# Interface variants of a minibinder against a DUF6916 protein

Target, a bacterial DUF6916 domain-containing protein: MNRLPPMSATSFPPPDFELDDALYARALTWSDAQALAQQTVSFFMAEGEHTIGIDMQVLGATQTSIDTPGMLQFSLVFRGPRQPQLSQRTYRVRHAQLGDYAIFITPIAQSAGHVDYEACFSHAV

Starting minibinder, 67 residues: PRLREKVIAQAENLEKMGLAKVRIEGDKLIVEANGETLIADLEKPERASEDLFSFAAQSFGFNILPN

A model of the two together, with the target as the first chain:
Amino acid sequence: MNRLPPMSATSFPPPDFELDDALYARALTWSDAQALAQQTVSFFMAEGEHTIGIDMQVLGATQTSIDTPGMLQFSLVFRGPRQPQLSQRTYRVRHAQLGDYAIFITPIAQSAGHVDYEACFSHAV
Amino acid sequence: PRLREKVIAQAENLEKMGLAKVRIEGDKLIVEANGETLIADLEKPERASEDLFSFAAQSFGFNILPN
Repeated sequence: MNRLPPMSATSFPPPDFELDDALYARALTWSDAQALAQQTVSFFMAEGEHTIGIDMQVLGATQTSIDTPGMLQFSLVFRGPRQPQLSQRTYRVRHAQLGDYAIFITPIAQSAGHVDYEACFSHAV
Repeated sequence: PRLREKVIAQAENLEKMGLAKVRIEGDKLIVEANGETLIADLEKPERASEDLFSFAAQSFGFNILPN
């Protein structure tokens, strides 16, 4: 090969599409969301025995209003290609400098050239 | 212990928002919402964090975070 993937085959680092316990425990903070705005990230998924990455533009980060004291809520919007269209589910998402996160997304709009997805975040402050 | 406490706090905030019923029995965090029940093992806080994350995403459509 090598097509070697990344460095360690299956255990370190994890395969690009795989979501593990440590990833779910990693916070995507409001500061992180602001840093991601206007940048590119990659969403990873399995395709057969291979991992494919789909590049998305982060269109913006928005802090949302709620009536729940002690909660911080914000959202990210991602713009990706028409194909492949991603499903409503959690993906491993990579930023070149910040590294990887687990992010649940929902498709919110599509047009002739792209599909937009939203990730909403809520956490205690 | 810090992640354990953050997981508990996130679950309790779901209850404060009126989205779930939450209780702790021993080292089990129990979260009930939308006719479903999560039982998360607080002795394995990283796994409990994943379980709560997935439960909230499936039940309410948003990402909860340990911070």

The target site spans a short helix carrying Asp21, Tyr24 and Ala25, and strands carrying Thr90, Phe104 and Cys120 to His123. The binder's second helix reaches across both, its C-terminal loop runs along the strands, and its first helix touches target Ala25, Thr68 and Met71. All structures and binding effects here are computed estimates that await experimental confirmation.

## The two binder helices

Phe53Gly removes a second-helix ring that rests against target Tyr24, Thr90 and Ala102. Incorporating it is predicted to reduce affinity sharply, and no reliable bound arrangement emerges. Glycine probably leaves this surface uncovered and may also destabilize the helix.

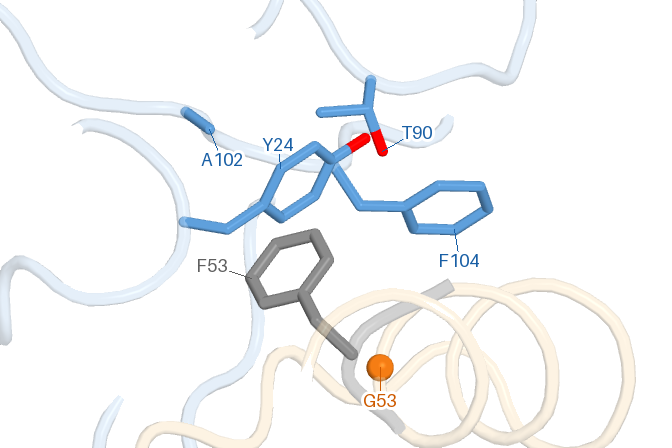
Phe53Gly, with the old residue in gray, the new in orange, and target Tyr24, Thr90, Ala102 and Phe104 in blue. Dashes in these pictures mark polar contacts in a single prediction; a bond that most other predictions lack is treated as absent in the text.

Gln10Asn + Ser49Lys alters one residue in each helix. Gln10 grazes target Ser122, His123 and Ala124, and Ser49 grazes target Tyr24 and Ala25. With this pair, the binder's modelled hold loosens relative to the start, and its placement becomes uncertain. Such light original contacts do not explain the loss.

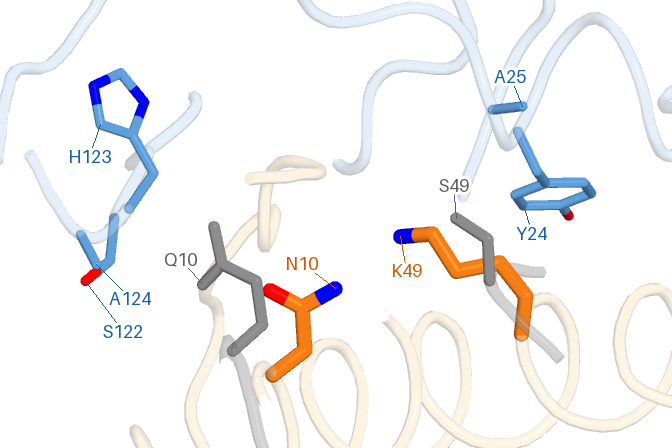
Gln10Asn + Ser49Lys with target Tyr24, Ala25 and Ser122 to Ala124.

Met17Val + Glu50Arg changes a first-helix contact with target Thr68 and a second-helix acid that lies against target Tyr24, near the likewise negative Asp21. This variant should bind far more tightly than the start and becomes the best design so far. Val17 keeps the Thr68 contact, Arg50 stays against Tyr24 and forms a salt bridge with Asp21, and binder Glu46 reaches target Ala22. Turning repulsion into attraction is a plausible cause, although this variant does not separate the two mutations.

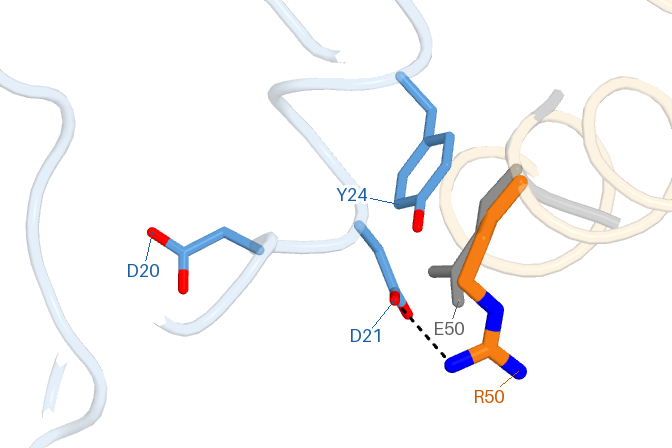
Glu50Arg with target Asp20, Asp21 and Tyr24.

## The C-terminal loop and the second helix

Gly61Asn + Ile64Val modifies the loop, where Gly61 lightly touches target Phe104 and Cys120, and Ile64 skims target Ser122. Incorporating both is expected to reduce affinity greatly. Contacts change little: Asn61 also brushes target Gln88, and binder Val17 reaches target Met71. The loop may need a backbone shape that favors glycine, but the contacts offer no clear explanation.

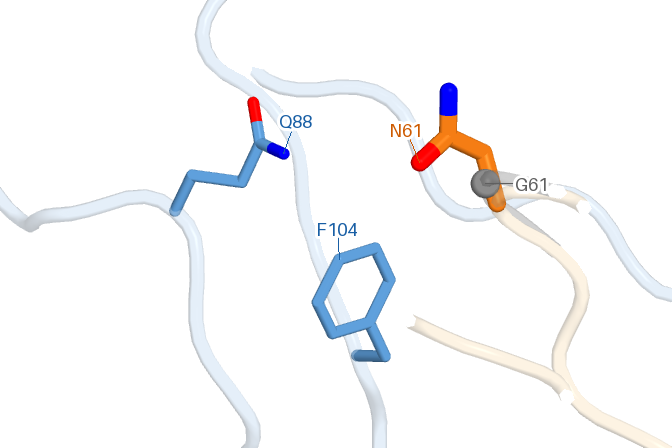
Gly61Asn with target Gln88 and Phe104.

Glu46Asp + Phe53Tyr + Phe62Leu makes three conservative exchanges. In the best design so far, Glu46 meets target Asp21 and Ala22, Phe53 meets target Tyr24, Thr90 and Phe104, and Phe62 covers target Cys120 and Ser122. With these mutations, the predicted hold loosens markedly. Asp46 loses steady contact, Tyr53 hydrogen-bonds to Thr90 and the Phe104 backbone, and Leu62 keeps the same partners. Elsewhere, the losses include a salt bridge from binder Arg47 to target Asp21, and together they may outweigh the new hydrogen bonds.

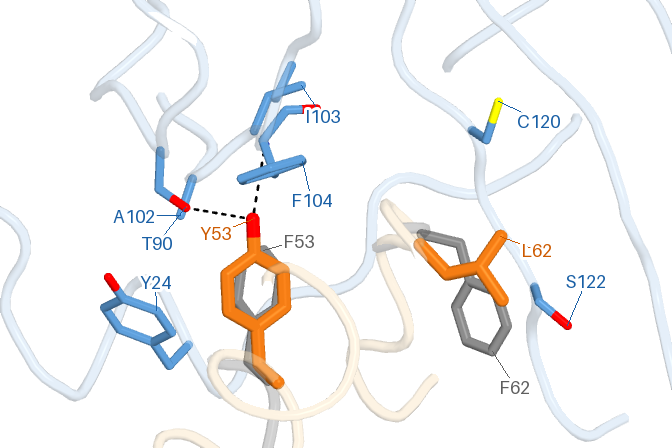
Phe53Tyr + Phe62Leu with target Tyr24, Thr90, Phe104, Cys120 and Ser122.

Glu46Asn + Arg47Val + Asn67Ile neutralizes two side chains that contact target Asp21 and replaces the terminal residue, which lies on target Ala124. The variant should bind less tightly than the best design so far. Ile67 adds contact with target His123, but Asn46 and Val47 only graze the target. Losing the Arg47 salt bridge may cost more than the terminus gains.

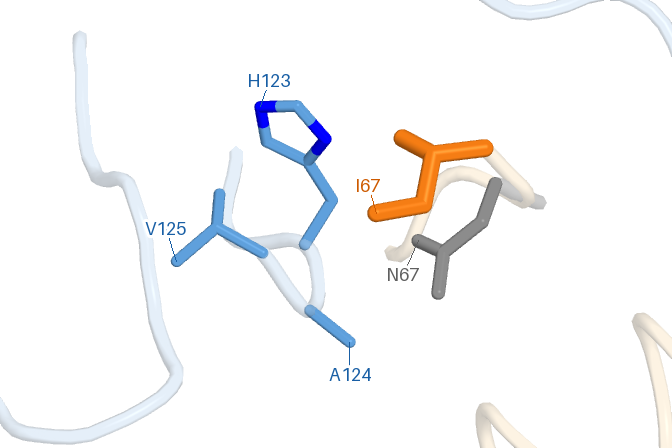
Asn67Ile with target His123, Ala124 and Val125.

Arg50Phe + Asn67Gln replaces the arginine engaging target Asp21 and Tyr24, and lengthens the residue on target Ala124. Incorporating the pair is predicted to lower affinity substantially. Both new residues keep those neighbors, but Phe50 cannot form a salt bridge, suggesting that bulk is a poor substitute for positive charge here.

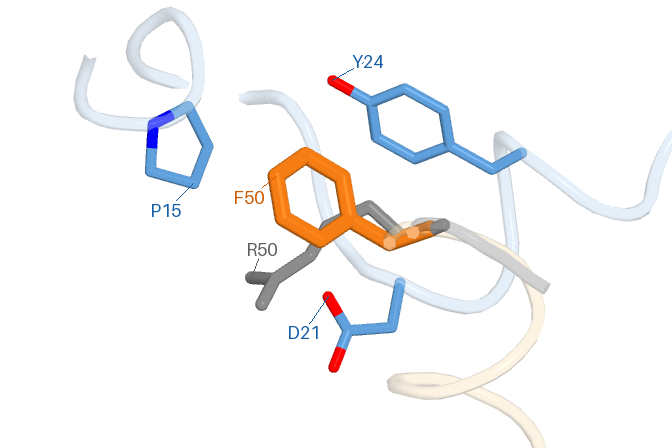
Arg50Phe with target Pro15, Asp21 and Tyr24.

## Around target Asp21 and the strand backbone

Gly35Asp + Arg50Glu places acids at a loop position with no steady target contact and at the helix position contacting target Asp21 and Tyr24. With both, the computed hold loosens greatly. Binder Glu50 and Glu46 now sit close to the negative Asp21, and the salt bridges from positions 47 and 50 are gone. Repulsion is a likely cause, though Asp35 could contribute indirectly.

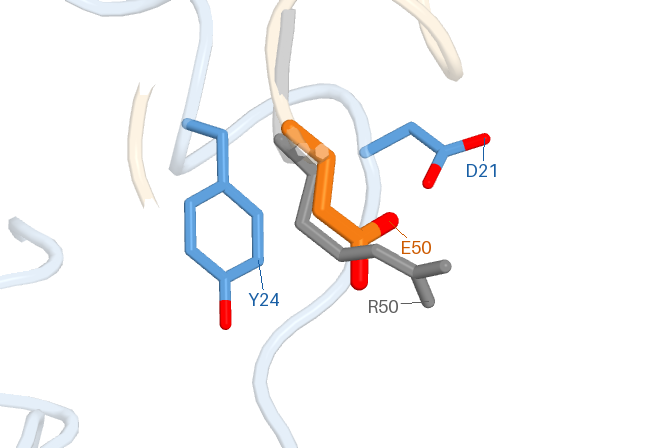
Arg50Glu with target Asp21 and Tyr24.

Asn63Asp changes a loop residue that nestles against target Phe104 and Phe121. Its side chain hydrogen-bonds to the backbone of target Phe104 and Cys120, while its own backbone pairs with Cys120 and Ser122. The variant should bind far less tightly than the best design so far, and it yields no dependable pose. Aspartate has nearly the same shape but lacks the amide's hydrogen-bond donor, so it probably leaves a poorly compensated charge against the target backbone.

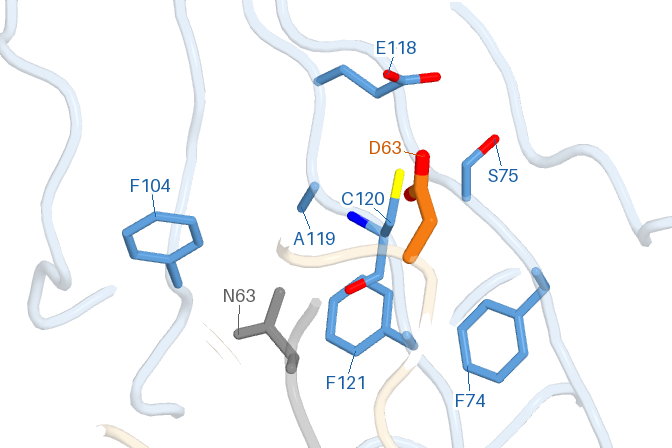
Asn63Asp overlaid on the earlier design's pose, with target Phe104, Ala119, Cys120 and Phe121.

Leu3Tyr + Arg47Pro + Arg50Ala enlarges a first-helix contact with target Ala25 and replaces both arginines paired with target Asp21. Incorporating all three is expected to reduce affinity severely, and the binder cannot be placed with confidence. Lost charge pairing, proline strain in the helix and crowding by tyrosine could each contribute.

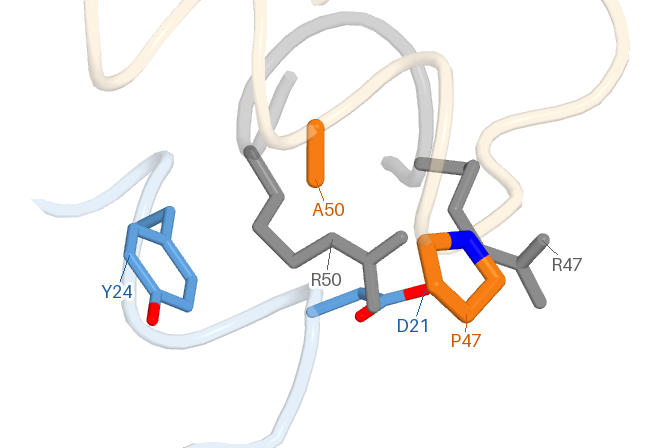
Arg47Pro + Arg50Ala overlaid on the earlier design's pose, with target Asp21 and Tyr24.

Glu46Arg + Arg47Tyr effectively moves an arginine from its salt bridge with target Asp21 to the preceding position, which touches target Asp21 and Ala22. With this shift, the modelled hold loosens considerably. Both new side chains contact Asp21, but neither forms a salt bridge. A positive charge seems to need suitable geometry as well as proximity.

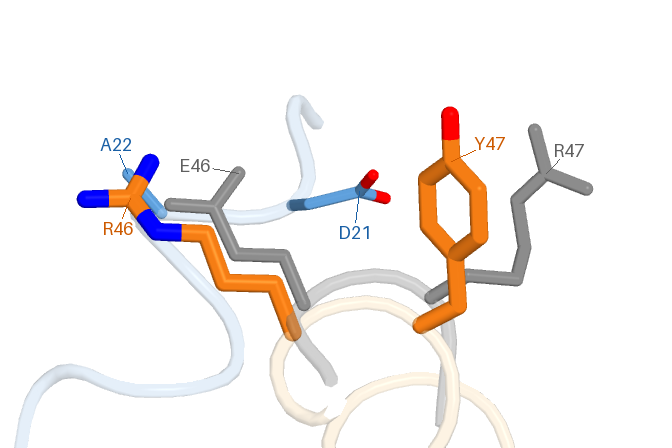
Glu46Arg + Arg47Tyr with target Asp21 and Ala22.

## Around target Tyr24

Ser54Glu lengthens a second-helix residue that only just reaches target Tyr24. The variant should bind more tightly than the best design so far, and it is carried forward. Glu54 lies against Tyr24 and hydrogen-bonds to both it and target Thr90, while binder Arg50 gains a hydrogen bond to the backbone of target Leu19. Glutamate apparently has the reach to accept bonds from two hydroxyl groups that are too distant for serine.

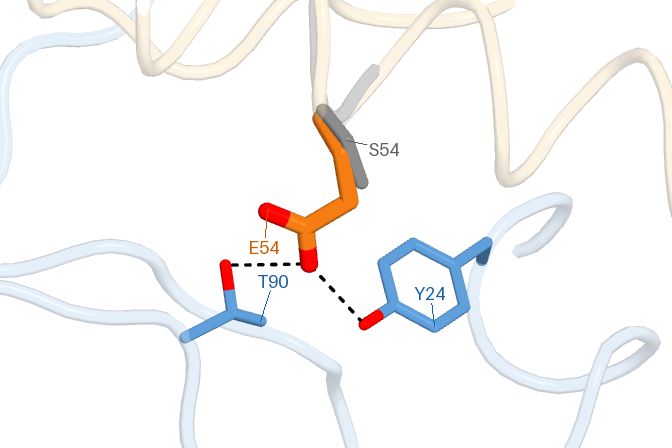
Ser54Glu with target Tyr24 and Thr90.

Arg50Glu, now made alone, reverses the charge of the residue contacting target Leu19, Asp21 and Tyr24. Incorporating it is predicted to reduce affinity. Glu50 still touches Tyr24 but loses the salt bridge and the bond to Leu19, and it joins binder Glu46 in placing negative charge near Asp21. This single mutation supports charge complementarity as the reason arginine is favored here.

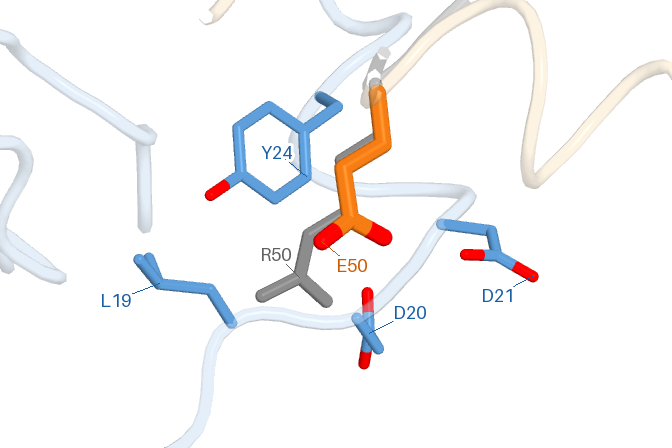
Arg50Glu with target Leu19, Asp20, Asp21 and Tyr24.

Val17Met + Ser49Met + Leu65Val spans both helices and the loop. Val17 touches target Thr68 and Met71, Ser49 skims target Tyr24 and Ala25, and Leu65 contacts target Leu28, Phe74 and Phe121 to His123. With these mutations, the predicted hold tightens, and all three are kept. Met17 touches only Met71, and Met49 settles against Tyr24. Val65 trades Leu28 and Phe74 for target Ala27 while retaining its strand contacts and backbone bond to Ser122. Fuller packing around Tyr24 may help, but the individual effects are unresolved.

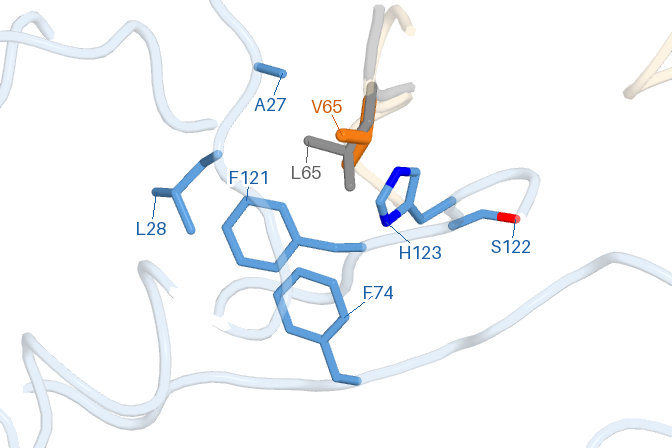
Leu65Val with target Ala27, Leu28, Phe74 and Phe121 to His123.

## Around target Phe104

Ala57Tyr + Ile64Glu enlarges a small helix residue facing target Phe104 and adds charge at a loop position that grazes target Ser122. The variant should bind less tightly than the best design so far. Tyr57 keeps the Phe104 contact and hydrogen-bonds to target Thr106, Glu64 remains peripheral, and binder Leu3 leaves target Ala25. Other packing increases, so the contacts do not readily explain the decline.

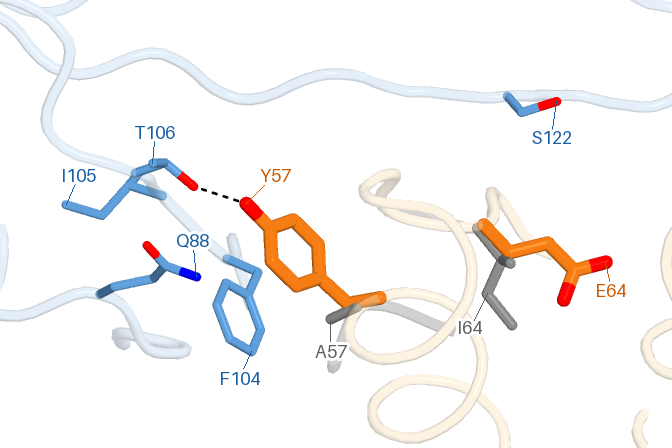
Ala57Tyr + Ile64Glu with target Gln88, Phe104, Thr106 and Ser122.

Arg50Phe + Asn63Glu replaces both an arginine paired with target Asp21 and the amide bonded to the backbone of target Phe104 and Cys120. Incorporating them is expected to reduce affinity steeply, and no trustworthy complex results. Both sets of polar interactions are probably disrupted, in line with earlier variants at these positions.

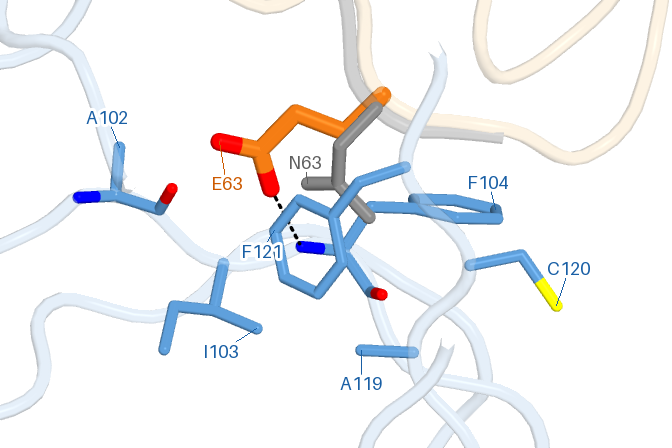
Asn63Glu overlaid on the earlier design's pose, with target Ala102 to Phe104 and Ala119 to Phe121.

## The whole interface

The best design overall differs from the start by Ser49Met + Glu50Arg + Ser54Glu + Leu65Val, with position 17 back at methionine. It is predicted to bind far more tightly than the start, through a confidently modelled interface.

Final sequence: PRLREKVIAQAENLEKMGLAKVRIEGDKLIVEANGETLIADLEKPERAMRDLFEFAAQSFGFNIVPN

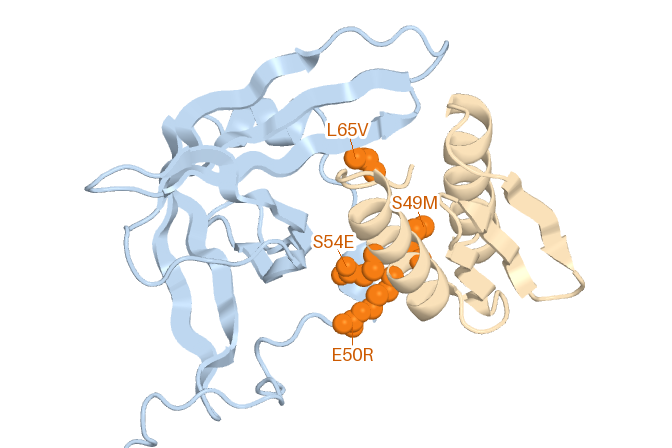
The final complex, with the target in pale blue, the binder in pale orange and side chains that differ from the start as orange spheres.

On the binder's second helix, the predictions favor arginines at positions 47 and 50 to pair with target Asp21. Against target Tyr24 and Thr90, they favor a phenylalanine ring at 53 and a hydrogen-bonding glutamate at 54. In the binder's loop, they favor the neutral amide of Asn63 against the target backbone, flanked by nonpolar residues at 62 and 65. Support for Met49 and Val65, and for retaining Arg47, Ala57, Gly61 and Phe62, comes only from combined mutations.

The predictions argue against an acid at binder position 50 or 63, glycine at 53, and combinations that sacrifice a salt bridge to target Asp21, even when they add contacts elsewhere.